Side-chain requirements of a minibinder for a fungal ketoreductase domain

The starting design was a 75-residue minibinder that had no reliably predicted position on its target, a ketoreductase (KR) domain-containing protein from Helotiales.

Target sequence: METSVLDSSIEHYRHVMATNLDSVYFCARAAGAHWRRQAEEQTTITGEKLEGFERASFVATSTMSGHIVNFPHIQTAYNASKAGVIHMCKSLAVEWTDFARANFVSPGFIESGLTVTVSEDIKDSLRAKTPLKRVGTLKELKGVYLFLASDASKFSTGTDVVVDGGYRLW

Starting binder sequence: GRIRILVYLPPDSPFDSVLVIDPNPELPELDLDDDGQEVEFEMPYPSLDVELDEESLEEIDETMDAIVDAIFNGL

Here is the predicted structure of the unmutated complex.
């Protein structure tokens, strides 16, 4: 939802922040509380014994618009919310060292059901601005989420995996 | 072993997903009913709650296809 700061309502701003930023914070709060209790008590929520606590993983989805302005899109509130998600995850990575990792994925332009209405002219412009000369596919993102979810990334916390075909560099 | 992946999709924006990966799948479902919820929105519930064998490449491949599809196609 692209809206000028000066033409947008306060309710629109609050909706964007609640949807994009507050929801991540509340999920983090619930997950973090759960994991901290497990690590301290070594029990399930119903009191059953854990055989050993394993470090959990928290992965938030951001976007390259949390890193760059993404001109010419007018999306100041959206950009701010996504930058907030990025910094929140870095903060959690430090706070949660005893029981979890916290990382995030920053996709660029990905072919999906939400992009099916984007005109071919716009898609041509995106391809031309992207070093890899195309938009990404959903299959090309799943490996990143799997990497961050698994023990393959157990030395990675507070990190951003940008999957944008190099778009942010030009 | 088996791991559990909870995917939270906020109601208004499927692009604002959160994955919560719990390597202890024998545990009860994550309880999001927080008594301190004085916020404008209810605590989100998982939109996907899947469990997979981390040693099964086929199960991993199928599960991750479903997860990214949900995140970016707005299930």
């Amino acid at each position: 939802m692209e809206t000028s700061v000066l033409d947008s309502s306060i309710e629109h701003y609050r909706h964007v922040m609640a949807t994009n930023l507050d929801s991540v914070y509340f999920c983090a709060r619930a997950a973090g509380a759960h994991w901290r209790r497990q690590a301290e008590e070594q029990t399930t929520i119903t009191g059953e014994k854990l055989e050993g606590f394993e470090r959990a993983s928290f992965v938030a989805t951001s976007t390259m618009s949390g890193h760059i302005v993404n001109f010419p899109h007018i999306q100041t509130a959206y950009n701010a919310s996504k930058a907030g998600v990025i910094h929140m995850c870095k903060s959690l990575a430090v706070e949660w060292t005893d029981f979890a990792r916290a990382n995030f994925v920053s996709p660029g332009f990905i072919e999906s059901g939400l992009t099916v209405t984007v005109s071919e002219d716009i898609k041509d412009s995106l391809r031309a601005k992207t070093p890899l000369k195309r938009v990404g596919t959903l299959k090309e993102l799943k490996g990143v989420y799997l990497f961050l979810a698994s023990d393959a990334s157990k030395f990675s916390t507070g990190t951003d995996v940008v999957v944008d075909g190099g778009y942010r560099l030009w | 072993g088996r791991i559990r992946i909870l995917v939270y999709l906020p109601p208004d924006s499927p692009f604002d997903s959160v994955l919560v990966i719990d390597p202890n799948p024998e545990l009860p479902e994550l309880d999001l009913d927080d008594d301190g919820q004085e916020v404008e929105f209810e605590m989100p519930y998982p939109s996907l709650d899947v469990e997979l064998d981390e040693e099964s490449l086929e199960e991993i491949d199928e599960t991750m296809d479903a997860i990214v599809d949900a995140i970016f196609n707005g299930l």

All structures and outcomes described here came from computation, and none was measured. Each candidate was made from the best design so far, called the reference, and compared with it. Mutations always refer to the binder.

L32->E, set against the starting design, was predicted to bind far more strongly. The binder now adopted a well-defined pose, yet the new loop glutamate made no consistent contact with the target. Replacing an exposed hydrophobic side chain may have favored a suitable loop conformation, although the contacts could not establish this. The candidate became the reference.

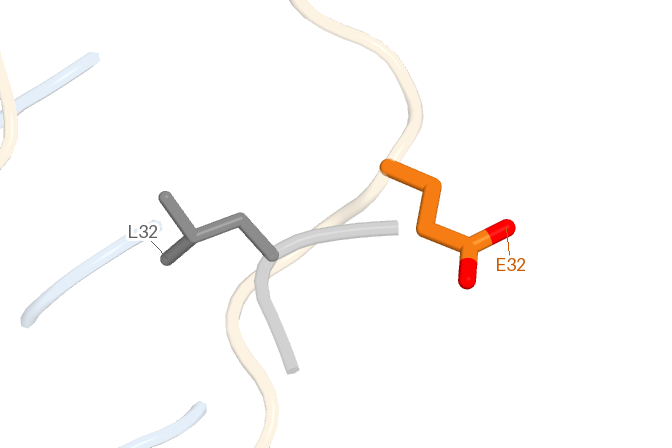
L32->E, with the old binder overlaid on the new pose, the old side chain gray and the new one orange; target residues, blue in close-ups, are too distant to appear. Each close-up shows one of several predicted models, with close polar atoms joined by dashes; the text counts only contacts that most of the models share.

The P11->S variant was expected to bind on par with the reference. Proline and serine both only grazed target T19 from this loop, suggesting that the position contributed little. Binder I60 lost its packing against target L146 at no evident cost, and the mutation was not kept.

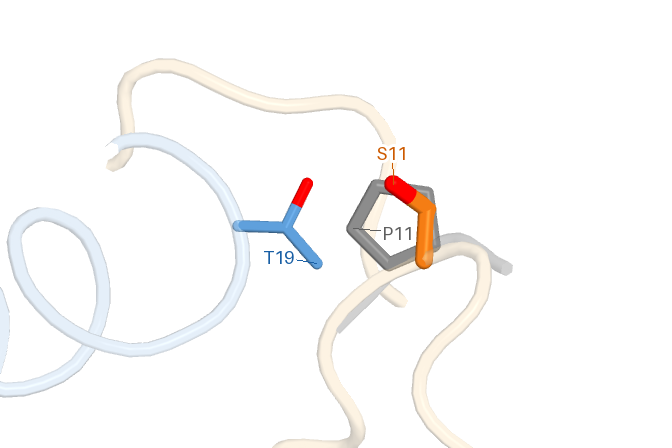
P11->S beside target T19.

Following L48->D, the binder was predicted to hold the target about as tightly as before. This loop residue kept its backbone hydrogen bond to target D151 and exchanged packing against target A152 for a salt bridge with target K154. It also pressed a negative charge against D151, which may have cancelled the benefit. L48 was retained.

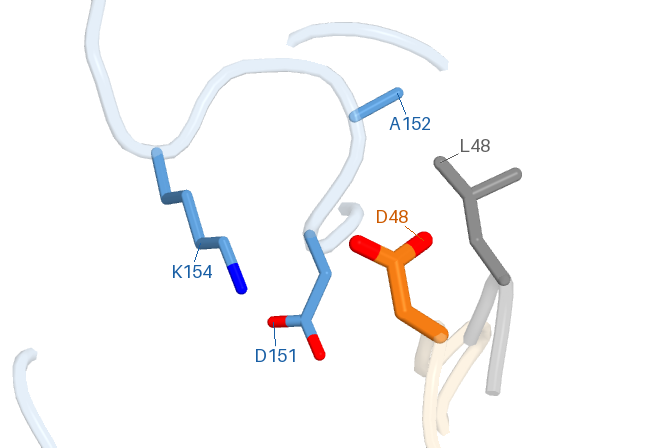
L48->D with target D151, A152 and K154.

D49->Y left the design a much weaker binder in the prediction. The loop aspartate had lain near the like-charged target D151, whereas tyrosine found no stable partner. Relief of that repulsion should have helped, so the local contacts did not explain the result. Elsewhere, binder D22 lost its hydrogen bond to target W35, and packing against target A31 and H34 diminished. The reference stood.

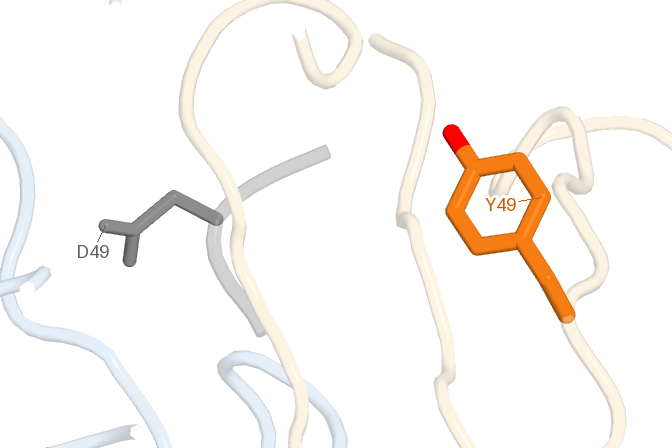
D49->Y, with the old binder overlaid on the new pose and no target residue near enough to draw.

In silico, Y8->D sharply lowered affinity for the target. From the first strand, tyrosine had rested against S23 and C27 of a target helix; with aspartate, the binder could no longer be placed reliably. A short, charged side chain was probably a poor substitute for an aromatic ring on this uncharged patch, and Y8 stayed.

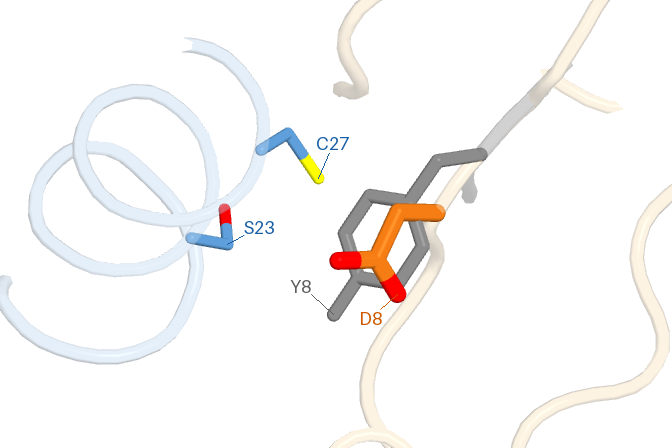
Y8->D with target S23 and C27.

I21->R + D49->R was a large loss for predicted binding. In the second strand, R21 preserved the backbone pairing with target S57 and packing against target A149, and added a salt bridge to target D151, but no longer packed against S57. In the loop, R49 made no lasting contact. Binder Y8 and P28 also lost packing. The cost could not be assigned to either mutation alone, and both were dropped.

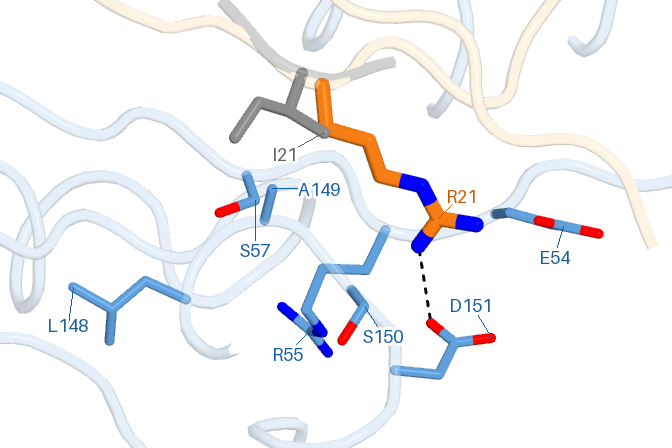
I21->R with nearby target residues, including S57, A149 and D151.

D12->K + P46->M, compared with the reference, was computed to be far weaker. Of these loop residues, D12 had only brushed target H15, while P46 had nestled against target L146 and S150. The double mutant had no dependable pose. Losing the rigid, well-packed proline was a plausible cause, but the charge reversal could also have mattered. Neither mutation was kept.

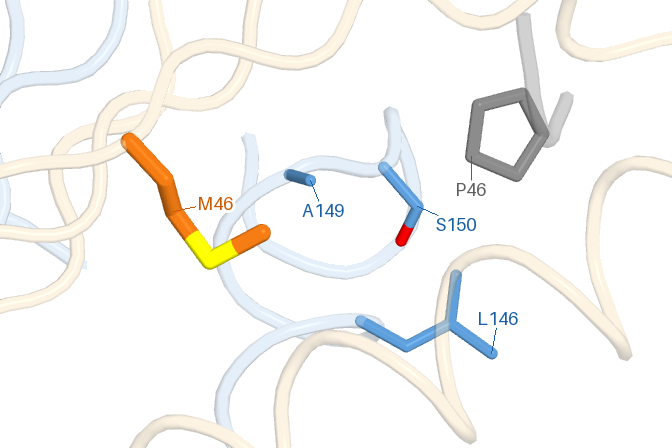
P46->M, overlaid on the earlier design's pose, with target L146, A149 and S150.

The V20->I variant was expected to bind more strongly than the reference. Valine in the second strand had packed against target W35 and F58, and isoleucine kept both while also reaching target A31. Its extra carbon presumably filled this hydrophobic site more completely, while retaining the β-branching that suits a strand. Binder P46 also gained a backbone hydrogen bond with target D151. This candidate became the reference.

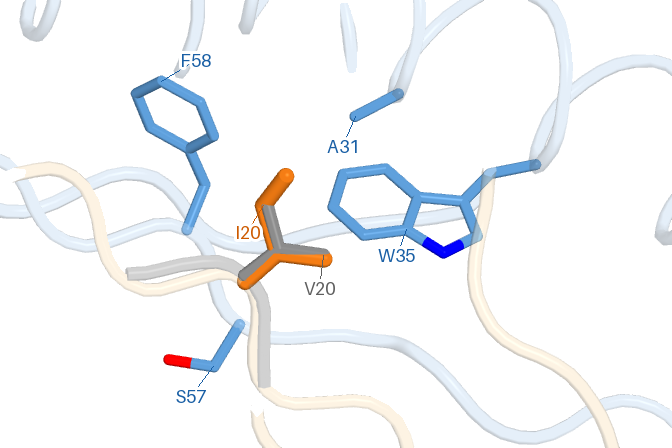
V20->I with target A31, W35, S57 and F58.

Following E26->D + D34->E, modelled binding was about as tight as before. The shorter D26 kept its contacts with target T44 and I45 but lost a salt bridge to target R37 and a hydrogen bond to target Q38. Also in a loop, E34 lay against target S23 and F26, where aspartate had scarcely reached S23. The two effects may have offset each other, and the reference was unchanged.

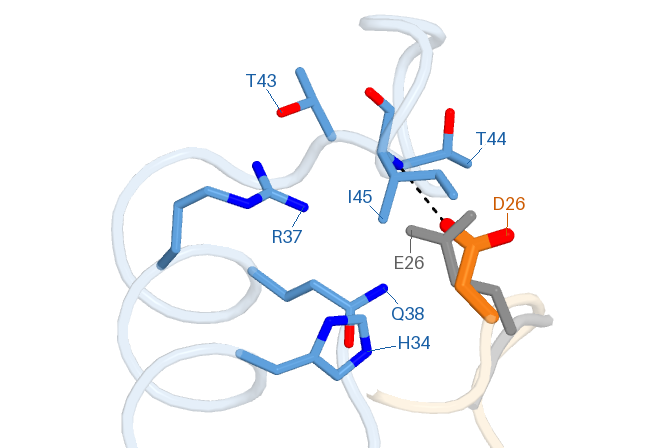
E26->D with target H34, R37, Q38, T44 and I45.

N24->S + Y45->N left the design a weaker predicted binder. N24 had packed against target F53 and E54 and hydrogen-bonded to the E54 backbone, whereas serine bonded to target Q38. Y45 had leaned on target D151, while asparagine only skimmed target E54. Both smaller loop residues thus gave up packing, and either could have been responsible. The pair was discarded.

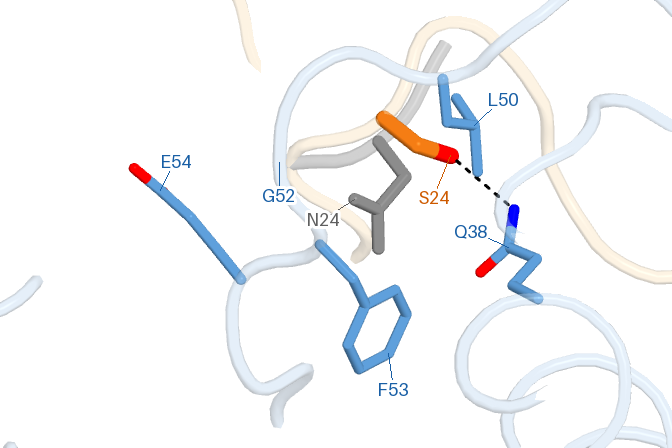
N24->S with nearby target residues, including Q38, F53 and E54.

In silico, D49->Y, now made alongside I20, greatly lowered affinity. Tyrosine again had no persistent contact in place of the aspartate's approach to target D151. This time binder Y8, S13 and P23 lost contacts with target S23, N20 and R55, respectively. The repeated result suggested an indirect role for D49, perhaps in shaping its loop, and it was retained.

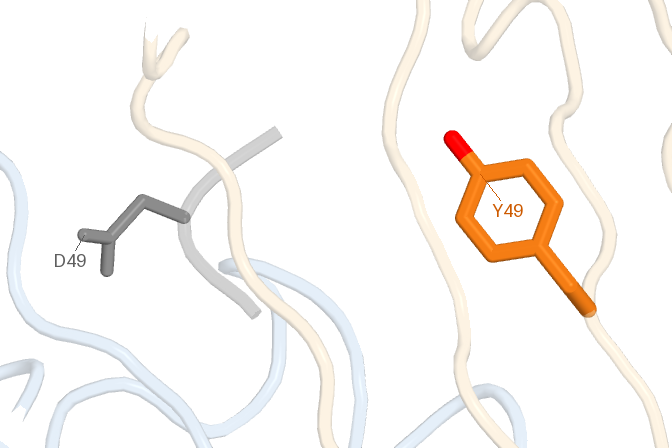
D49->Y, with the old binder superimposed on the new pose and no target residue within drawing range.

I21->M + D22->S was a gain for predicted binding. In the second strand, methionine kept the contacts with target S57 and A149 and extended to target V59 and L148, as a longer, flexible hydrophobic side chain can. Serine packed against target W35, to which aspartate had hydrogen-bonded. Binder I3 and I60 gained packing, while P23 lost some. Fuller hydrophobic contact was a likely explanation, although neither mutation was tested alone. Both entered the reference.

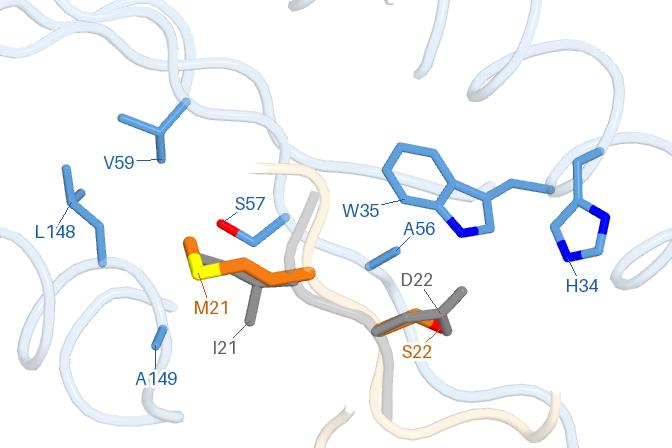
I21->M + D22->S with nearby target residues, including W35, S57, V59, L148 and A149.

P28->K, relative to this reference, was predicted to be far weaker. The loop proline had lain against target A31 and H34, and lysine kept only H34. The compact ring probably both fitted the helix surface and restrained the loop, roles that a long, charged side chain would fill poorly. P28 was retained.

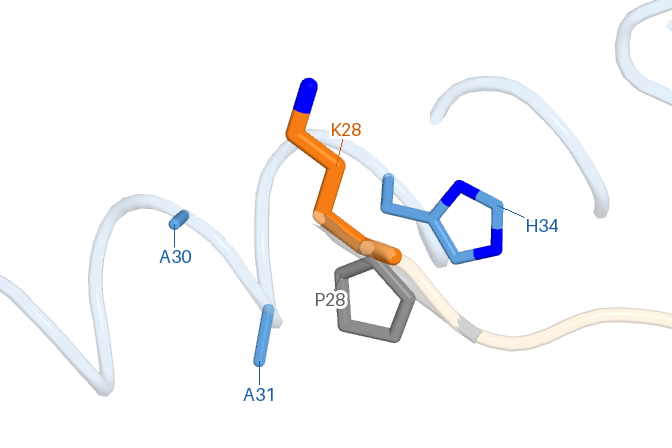
P28->K with target A30, A31 and H34.

The D34->P variant was expected to bind about as well as the reference. Aspartate had made only glancing contact with target S23, and proline had no regular partner, so this loop position apparently had little to lose. The mutation was not carried forward.

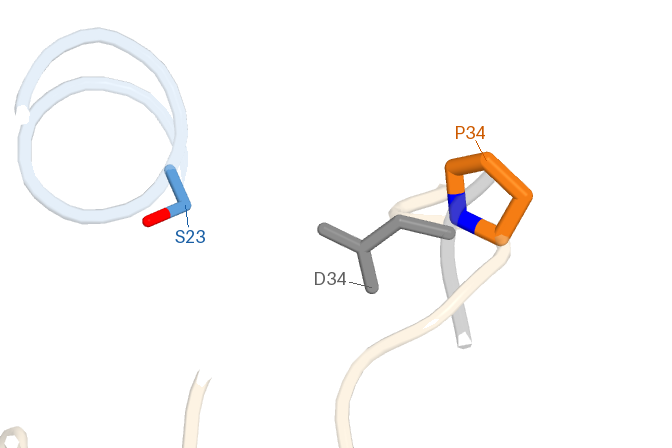
D34->P beside target S23.

Following D16->Y, the binder was predicted to hold the target far less tightly. The loop aspartate had formed a salt bridge with target K82, and with tyrosine no convincing pose emerged. Loss of the charge pair, the added bulk, or both could have been responsible. D16 stayed.

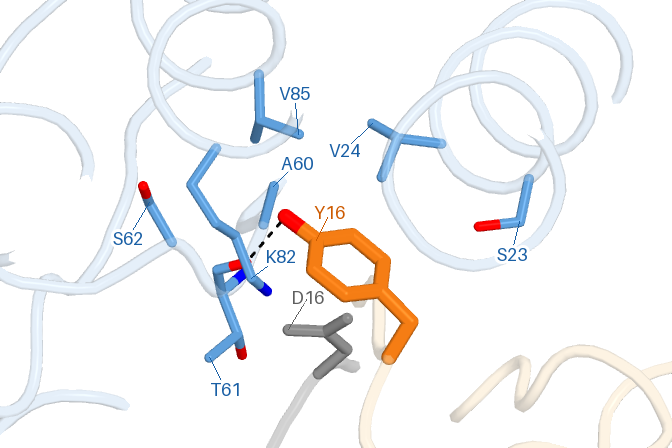
D16->Y with nearby target residues, including V24, T61 and K82.

F72->L left the design an about equally good binder in the model. From the binder's helix, phenylalanine had packed against target P107, L138 and L141. Leucine kept the latter two and packed against target I110 and S112, although the backbone hydrogen bond to S112 disappeared. The site seemed to accept either hydrophobic side chain, and F72 remained.

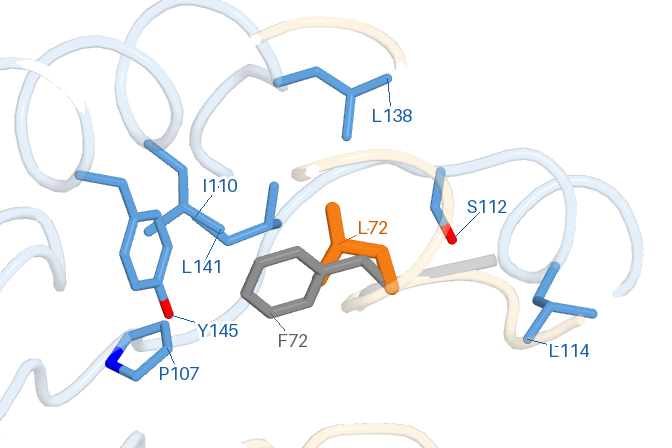
F72->L with nearby target residues, including P107, I110, S112, L138 and L141.

The best design overall carried L32->E + V20->I + I21->M + D22->S. It had a confidently modelled interface and was predicted to bind far better than the starting design.

Final binder sequence: GRIRILVYLPPDSPFDSVLIMSPNPELPELDEDDDGQEVEFEMPYPSLDVELDEESLEEIDETMDAIVDAIFNGL

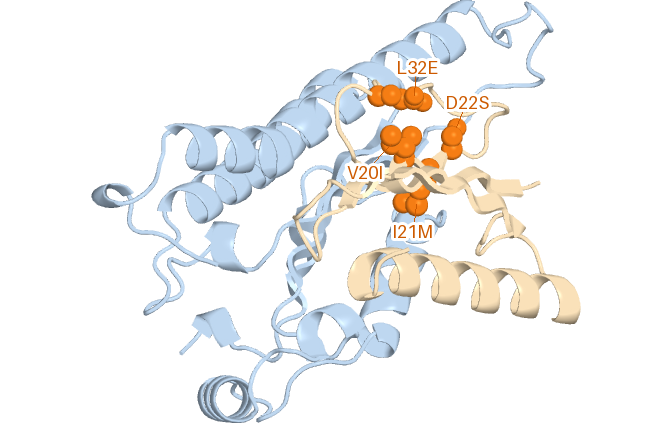
The final complex, with the target pale blue, the binder pale orange and the side chains that differ from the start as orange spheres.

The predictions favored a binder whose second strand paired with a target strand, through backbone hydrogen bonds from binder S17, L19 and M21 to target T61, V59 and S57. Hydrophobic side chains reinforced this pairing: isoleucine at position 20 against target A31, W35 and F58, and methionine at 21, introduced with serine at 22, against target V59, L148 and A149. The binder's helix laid M64, V68 and I71 against target Y145 and paired D61 and D65 with target K142, though these positions were never varied. Position 72 accepted phenylalanine or leucine.

Around this core, the predictions favored an aromatic residue at binder position 8, aspartate at 16 facing target K82, and proline at 28. They also preferred glutamate at 32 and aspartate at 49, for reasons the contacts did not reveal. Positions 11, 34 and 48 tolerated the substitutions tried. The changes to avoid were aspartate at 8, lysine at 28 and tyrosine at 16 or 49, along with the pairs I21->R + D49->R, D12->K + P46->M and N24->S + Y45->N.